# Redesigning a minibinder against a Chloroflexota NIPSNAP domain-containing protein

Target sequence: MAIVERRIFYGKVGKRHLLIAQMRELDGLFQQFRIPFKTRLMSDFNSGSTDRIIFETEYDNPGDLEAAEAGGFSNPEAEQTFSQWSAKLNDLILYAEVNHWQNQD

Starting binder: GKEELEREIRRALRRLNRRVERKYLGEGGNDLYLWFIATTPVAALYVIAEYVFEKTDDEDVYKILLAIIESL

All structures and binding outcomes here were computed, and none was measured.

## Isoleucine 37 to lysine, glutamate 54 to arginine

Binder Ile37 lay against target Phe73, while binder Glu54 grazed target Met1. Together, the replacements rendered the binder stickier in the prediction, and this mutant became the parent sequence. Both contacts persisted, suggesting that lysine's long hydrocarbon stem could stand in for isoleucine, though neither replacement was tested alone.

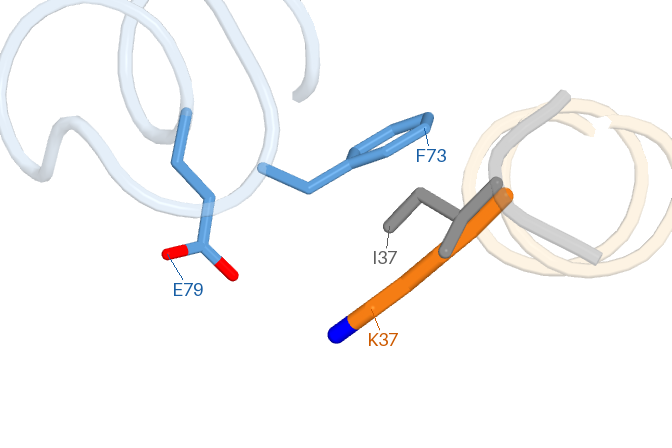
Isoleucine 37 to lysine near target Phe73 and Glu79, with the old side chain gray, the new one orange and target residues blue. Only one of the repeated predictions is pictured each time, with dashes for its possible hydrogen bonds; the description keeps to bonds found in a majority of the models.

## Phenylalanine 36 to tryptophan, valine 47 to methionine

Binder Phe36 touched target Arg7, Phe9, Trp85 and Leu89; binder Val47 touched target Ile3, Asn61 and Pro62. Honestly, the modelled mutant looked like a wash, and the parent sequence stayed. Trp36 traded target Leu89 for Leu26 and Phe55, and Met47 added target Leu65. The extra bulk apparently fitted without net benefit.

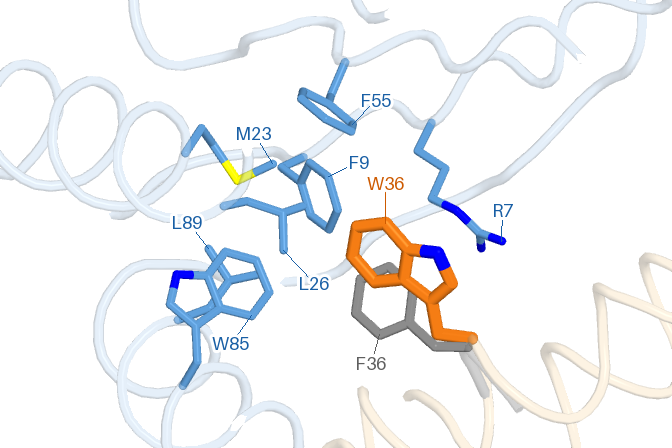
Phenylalanine 36 to tryptophan among target Arg7, Phe9, Leu26, Phe55, Trp85 and Leu89.

## Glutamate 21 to lysine, leucine 25 to phenylalanine

Binder Glu21 sat near the like-charged target Glu97, and binder Leu25 rested on target Ala96. This variant was predicted to bind far worse and was dropped. It could not be placed reliably, so the contacts offered no explanation of why an appealing charge reversal, paired with a larger ring, fared badly.

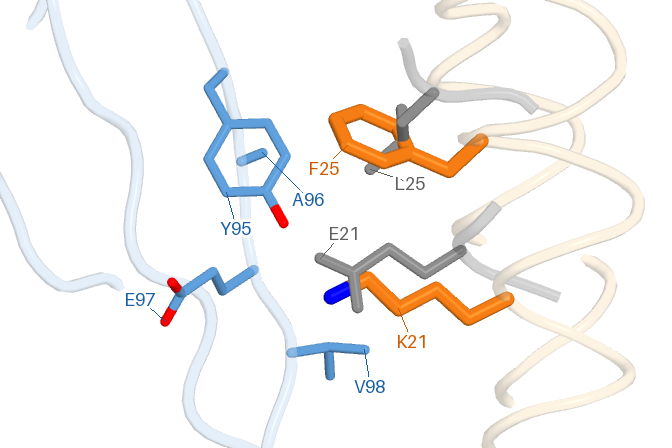
Glutamate 21 to lysine and leucine 25 to phenylalanine beside target Tyr95 through Val98.

## Leucine 25 to isoleucine, leucine 32 to methionine

Binder Leu25 met target Ala96, and binder Leu32 nestled against target Leu89, Asn90 and Ile93. Predicted engagement fell relative to the parent sequence, which was retained. No dependable arrangement emerged. Both replacements stayed hydrophobic, so shape may have mattered at one or both sites.

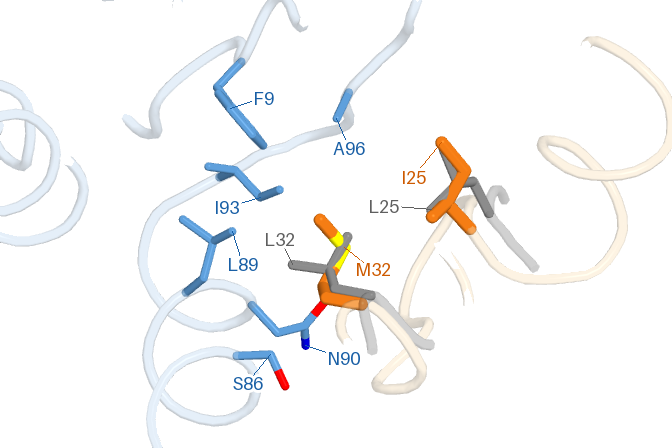
Leucine 25 to isoleucine and leucine 32 to methionine near target Leu89, Asn90, Ile93 and Ala96.

## Tryptophan 35 to histidine, phenylalanine 36 to valine

On the binder's second helix, Trp35 covered target Arg7, Phe9 and Ala96 through Val98, while Phe36 reached target Arg7, Phe9, Trp85 and Leu89. The computed effect on binding was a large reduction, and the mutant was discarded. Its position was uncertain, but shrinking both aromatics probably removed much of the buried surface.

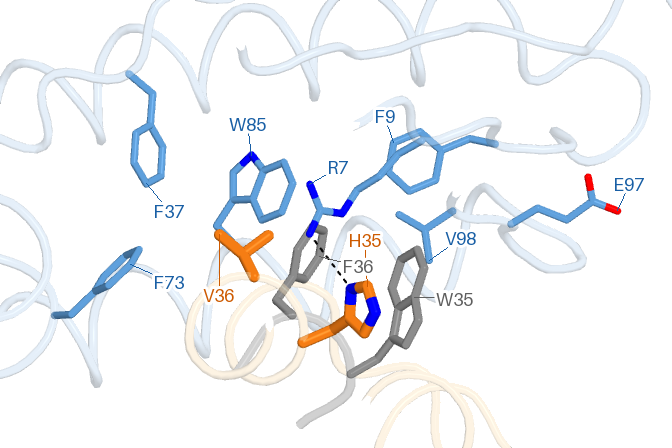
Tryptophan 35 to histidine and phenylalanine 36 to valine near target Arg7, Phe9, Trp85 and Val98.

## Asparagine 17 to leucine, valine 20 to alanine

On the binder's first helix, Asn17 hydrogen-bonded to the backbone of target Val98, and Val20 made no lasting target contact. The pair was a predicted improvement for binding and was carried forward. Leu17 lay against target Val98 and His100, while Ala20 stayed clear. Binder Glu21 now bonded to that Val98 backbone, so the binder plausibly gained nonpolar packing while keeping the polar group satisfied.

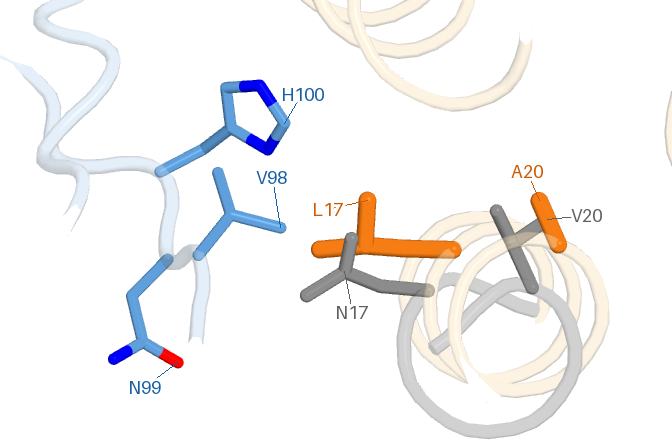
Asparagine 17 to leucine and valine 20 to alanine, with target Val98, Asn99 and His100.

## Glutamate 21 to glutamine, alanine 44 to phenylalanine

Binder Glu21 bonded to the target's Val98 backbone, and binder Ala44 touched target Leu65. These replacements made the modelled binder far less sticky, so the parent sequence stood. Without a trustworthy placement, neither could be singled out.

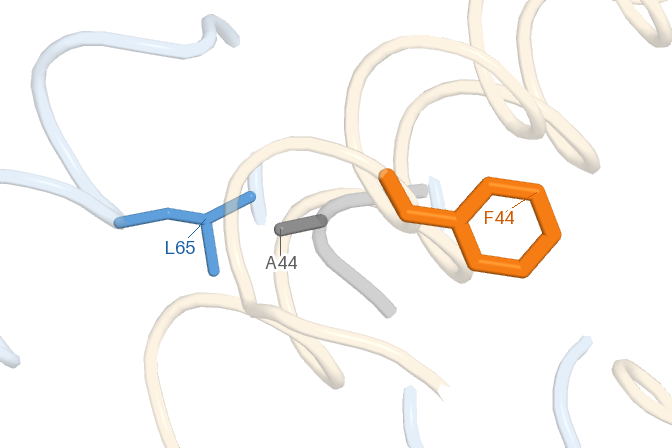
Alanine 44 to phenylalanine beside target Leu65, with the mutant laid onto the earlier design's pose.

## Glutamate 21 to isoleucine, asparagine 30 to glutamine, glutamate 50 to aspartate

Binder Glu21 bonded to the target's Val98 backbone, binder Asn30 brushed target Asn90 and Leu94, and binder Glu50 touched target Met1 and hydrogen-bonded to Gln102. The mutant looked like a big step backward in the prediction and was set aside. Its placement was unresolved, but isoleucine's side chain cannot hydrogen-bond, and the shorter aspartate may have fallen short of Gln102.

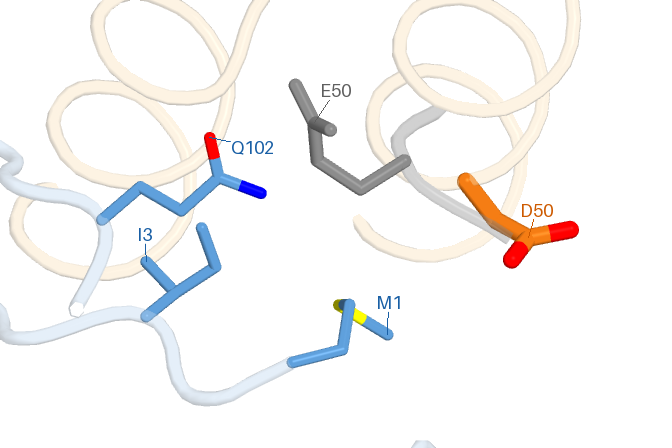
Glutamate 50 to aspartate near target Met1, Ile3 and Gln102, with the mutant laid onto the earlier design's pose.

## Asparagine 30 to tyrosine, tyrosine 33 to phenylalanine

Binder Asn30 skimmed target Asn90 and Leu94; binder Tyr33 hydrogen-bonded to target Glu79 and touched Phe82 and Ser83. This interface was expected to bind worse, and the mutant was not kept. Tyr30 reached target Ile93 and Ala96, and both new residues made backbone hydrogen bonds. However, Phe33 lacked the hydroxyl for bonding to Glu79, and binder Leu25 left target Ala96, losses that perhaps outweighed the gains.

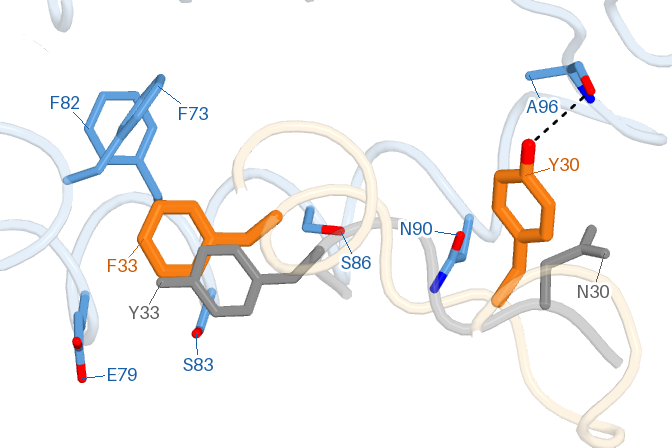
Asparagine 30 to tyrosine and tyrosine 33 to phenylalanine near target Glu79, Phe82, Asn90 and Ala96.

## Glutamate 21 to glutamine, asparagine 30 to arginine

Binder Glu21 still bonded to the target's Val98 backbone, and the binder's loop residue Asn30 only glanced off target Asn90 and Leu94. Computed engagement improved, making this the parent sequence. Gln21 hydrogen-bonded to target Tyr95 and the Ala96 backbone, and lay against Glu97 without a like charge. Arg30 bonded to target Asn90 and the backbones of Asn90, Ile93 and Leu94. Arginine's reach and multiple donors likely suited those carbonyls, though the credit could not be divided.

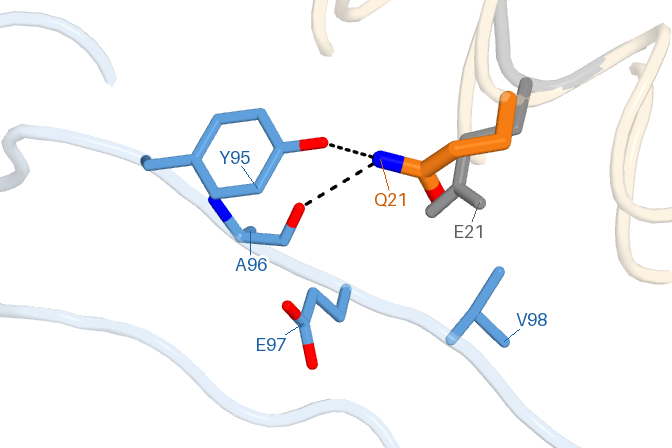
Glutamate 21 to glutamine beside target Tyr95 through Val98.

## Arginine 18 to glutamate, alanine 44 to phenylalanine, lysine 63 to arginine

Binder Ala44 touched target Leu65, while binder Arg18 and Lys63 had no persistent target partners. The predicted effect on binding was an improvement, and all three replacements were adopted. Only Phe44 engaged the target, meeting Phe37, Tyr59, Asp64, Leu65 and Ala68, and probably filling a largely hydrophobic hollow. Gln21 and Phe44 had fared badly together earlier, so their value apparently depended on the surrounding sequence, perhaps Arg30.

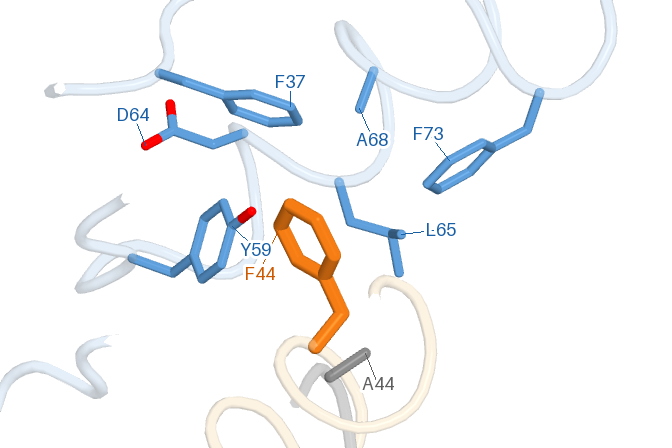
Alanine 44 to phenylalanine among target Phe37, Tyr59, Asp64, Leu65 and Ala68.

## Lysine 2 to arginine, isoleucine 64 to arginine

Neither binder Lys2, on the first helix, nor binder Ile64, on the third, regularly touched the target. The pair was a major predicted setback and was rejected. Neither arginine made steady contact, yet binder Arg30 lost its bonds to target Asn90, and binder Thr40 its bond to target Glu5. The cause was unclear, although a charge at position 64 might have disturbed the binder's own packing.

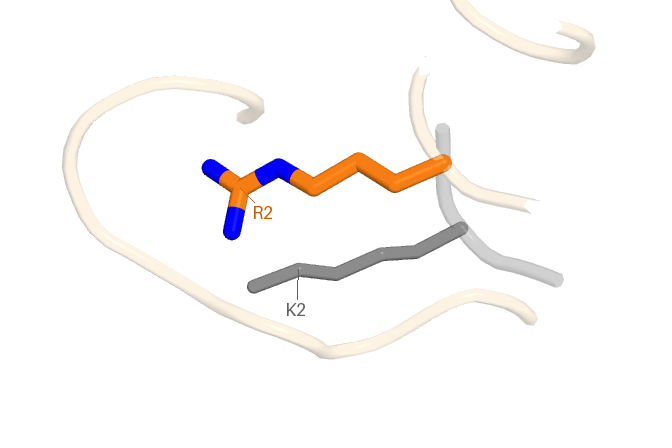
Lysine 2 to arginine, with no target residue close enough to draw.

## Alanine 43 to histidine, arginine 54 to tryptophan

Binder Ala43 sat against target Tyr59 and His100, and binder Arg54 just reached target Met1. The replacements left the binder far less sticky in the model and were abandoned. No credible complex emerged; histidine may have been too large for alanine's space.

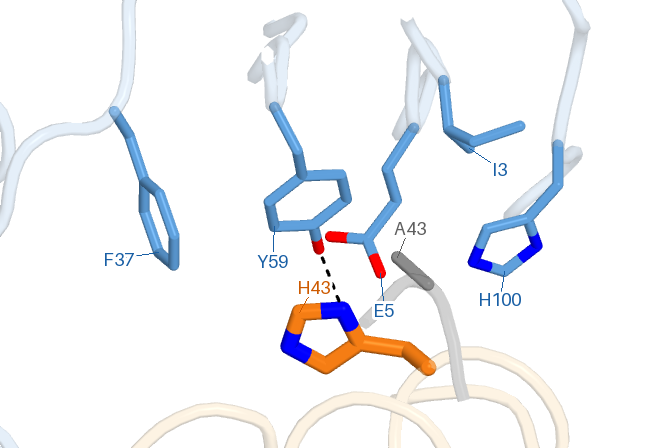
Alanine 43 to histidine near target Ile3, Glu5, Tyr59 and His100.

## Leucine 17 to asparagine, glutamine 21 to asparagine

Binder Leu17 rested on target Val98 and His100, while binder Gln21 bonded to the target's Ala96 and Val98 backbones. The mutant looked like a long step backward computationally, so the parent sequence remained. Asn17 hydrogen-bonded to His100, but Asn21 found no steady partner, and binder Arg30 lost target Asn90. The shorter amide at 21 possibly could not reach the strand.

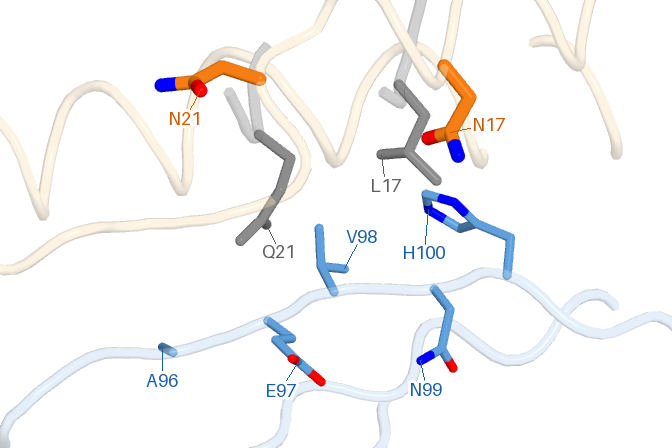
Leucine 17 to asparagine and glutamine 21 to asparagine along target Ala96 through His100.

## Glutamine 21 to isoleucine, phenylalanine 44 to alanine

Binder Gln21 held the target's Ala96 and Val98 backbones, and binder Phe44 occupied the hollow around target Leu65. This variant was predicted to bind far worse and was not pursued. It had no reliable placement, plausibly because hydrogen bonding and hydrophobic bulk were removed together.

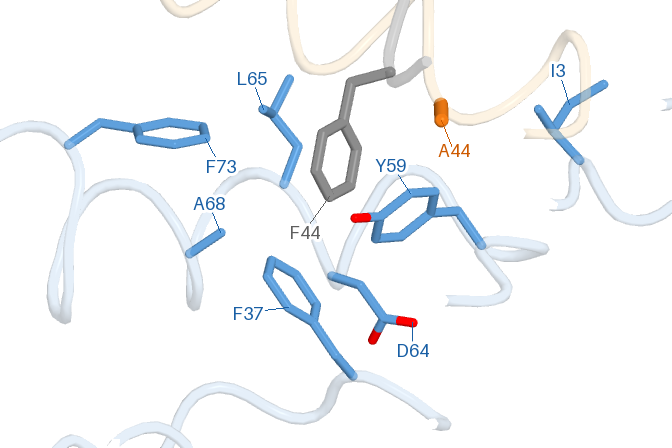
Phenylalanine 44 to alanine near target Phe37, Tyr59 and Leu65, with the mutant laid onto the earlier design's pose.

## Leucine 25 to glutamine, arginine 54 to serine

Binder Leu25 leaned on target Ala96, and binder Arg54 grazed target Met1. Predicted engagement was reduced, leaving the parent sequence in place. Gln25 still touched Ala96, whereas Ser54 had no steady contact. A polar amide may have suited alanine's methyl group less well.

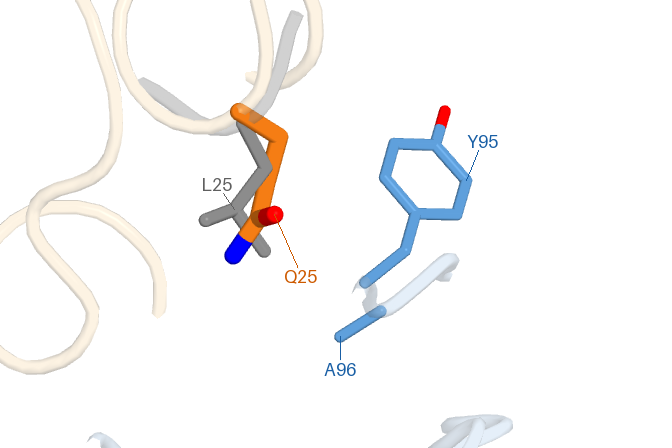
Leucine 25 to glutamine beside target Tyr95 and Ala96.

## The final design and what the target favored

The best design, with a confidently modelled interface and far better predicted binding than the start, was: GKEELEREIRRALRRLLERAQRKYLGEGGRDLYLWFKATTPVAFLYVIAEYVFRKTDDEDVYRILLAIIESL

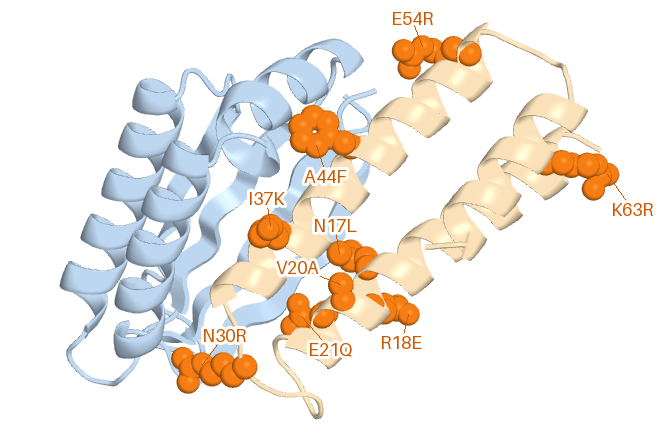
The final complex, with the target pale blue, the binder pale orange and side chains differing from the start as orange spheres.

It carried Leu17, Glu18, Ala20, Gln21, Arg30, Lys37, Phe44, Arg54 and Arg63. Replacements always came in groups, so individual preferences remained inferences.

The predictions favored a hydrophobic center on the binder's second helix: Trp35 and Phe36 over target Arg7 and Phe9, Leu32 against target Leu89 and Ile93, and Phe44 in the hollow by target Leu65, beside a small binder Ala43. Binder leucines at 17 and 25 covered target Val98 and Ala96.

Around that center, they favored polar side chains with enough reach: binder Gln21 and Arg30 for the target's backbone, Tyr33 and a salt-bridging Lys37 for target Glu79, Thr39 and Thr40 for target Arg7, and Glu50 for target Gln102. They disfavored mutants that shrank the central aromatics, enlarged position 43, replaced Leu25, put lysine, isoleucine or asparagine at 21, or placed a charge at 64, even though that position made no steady target contact.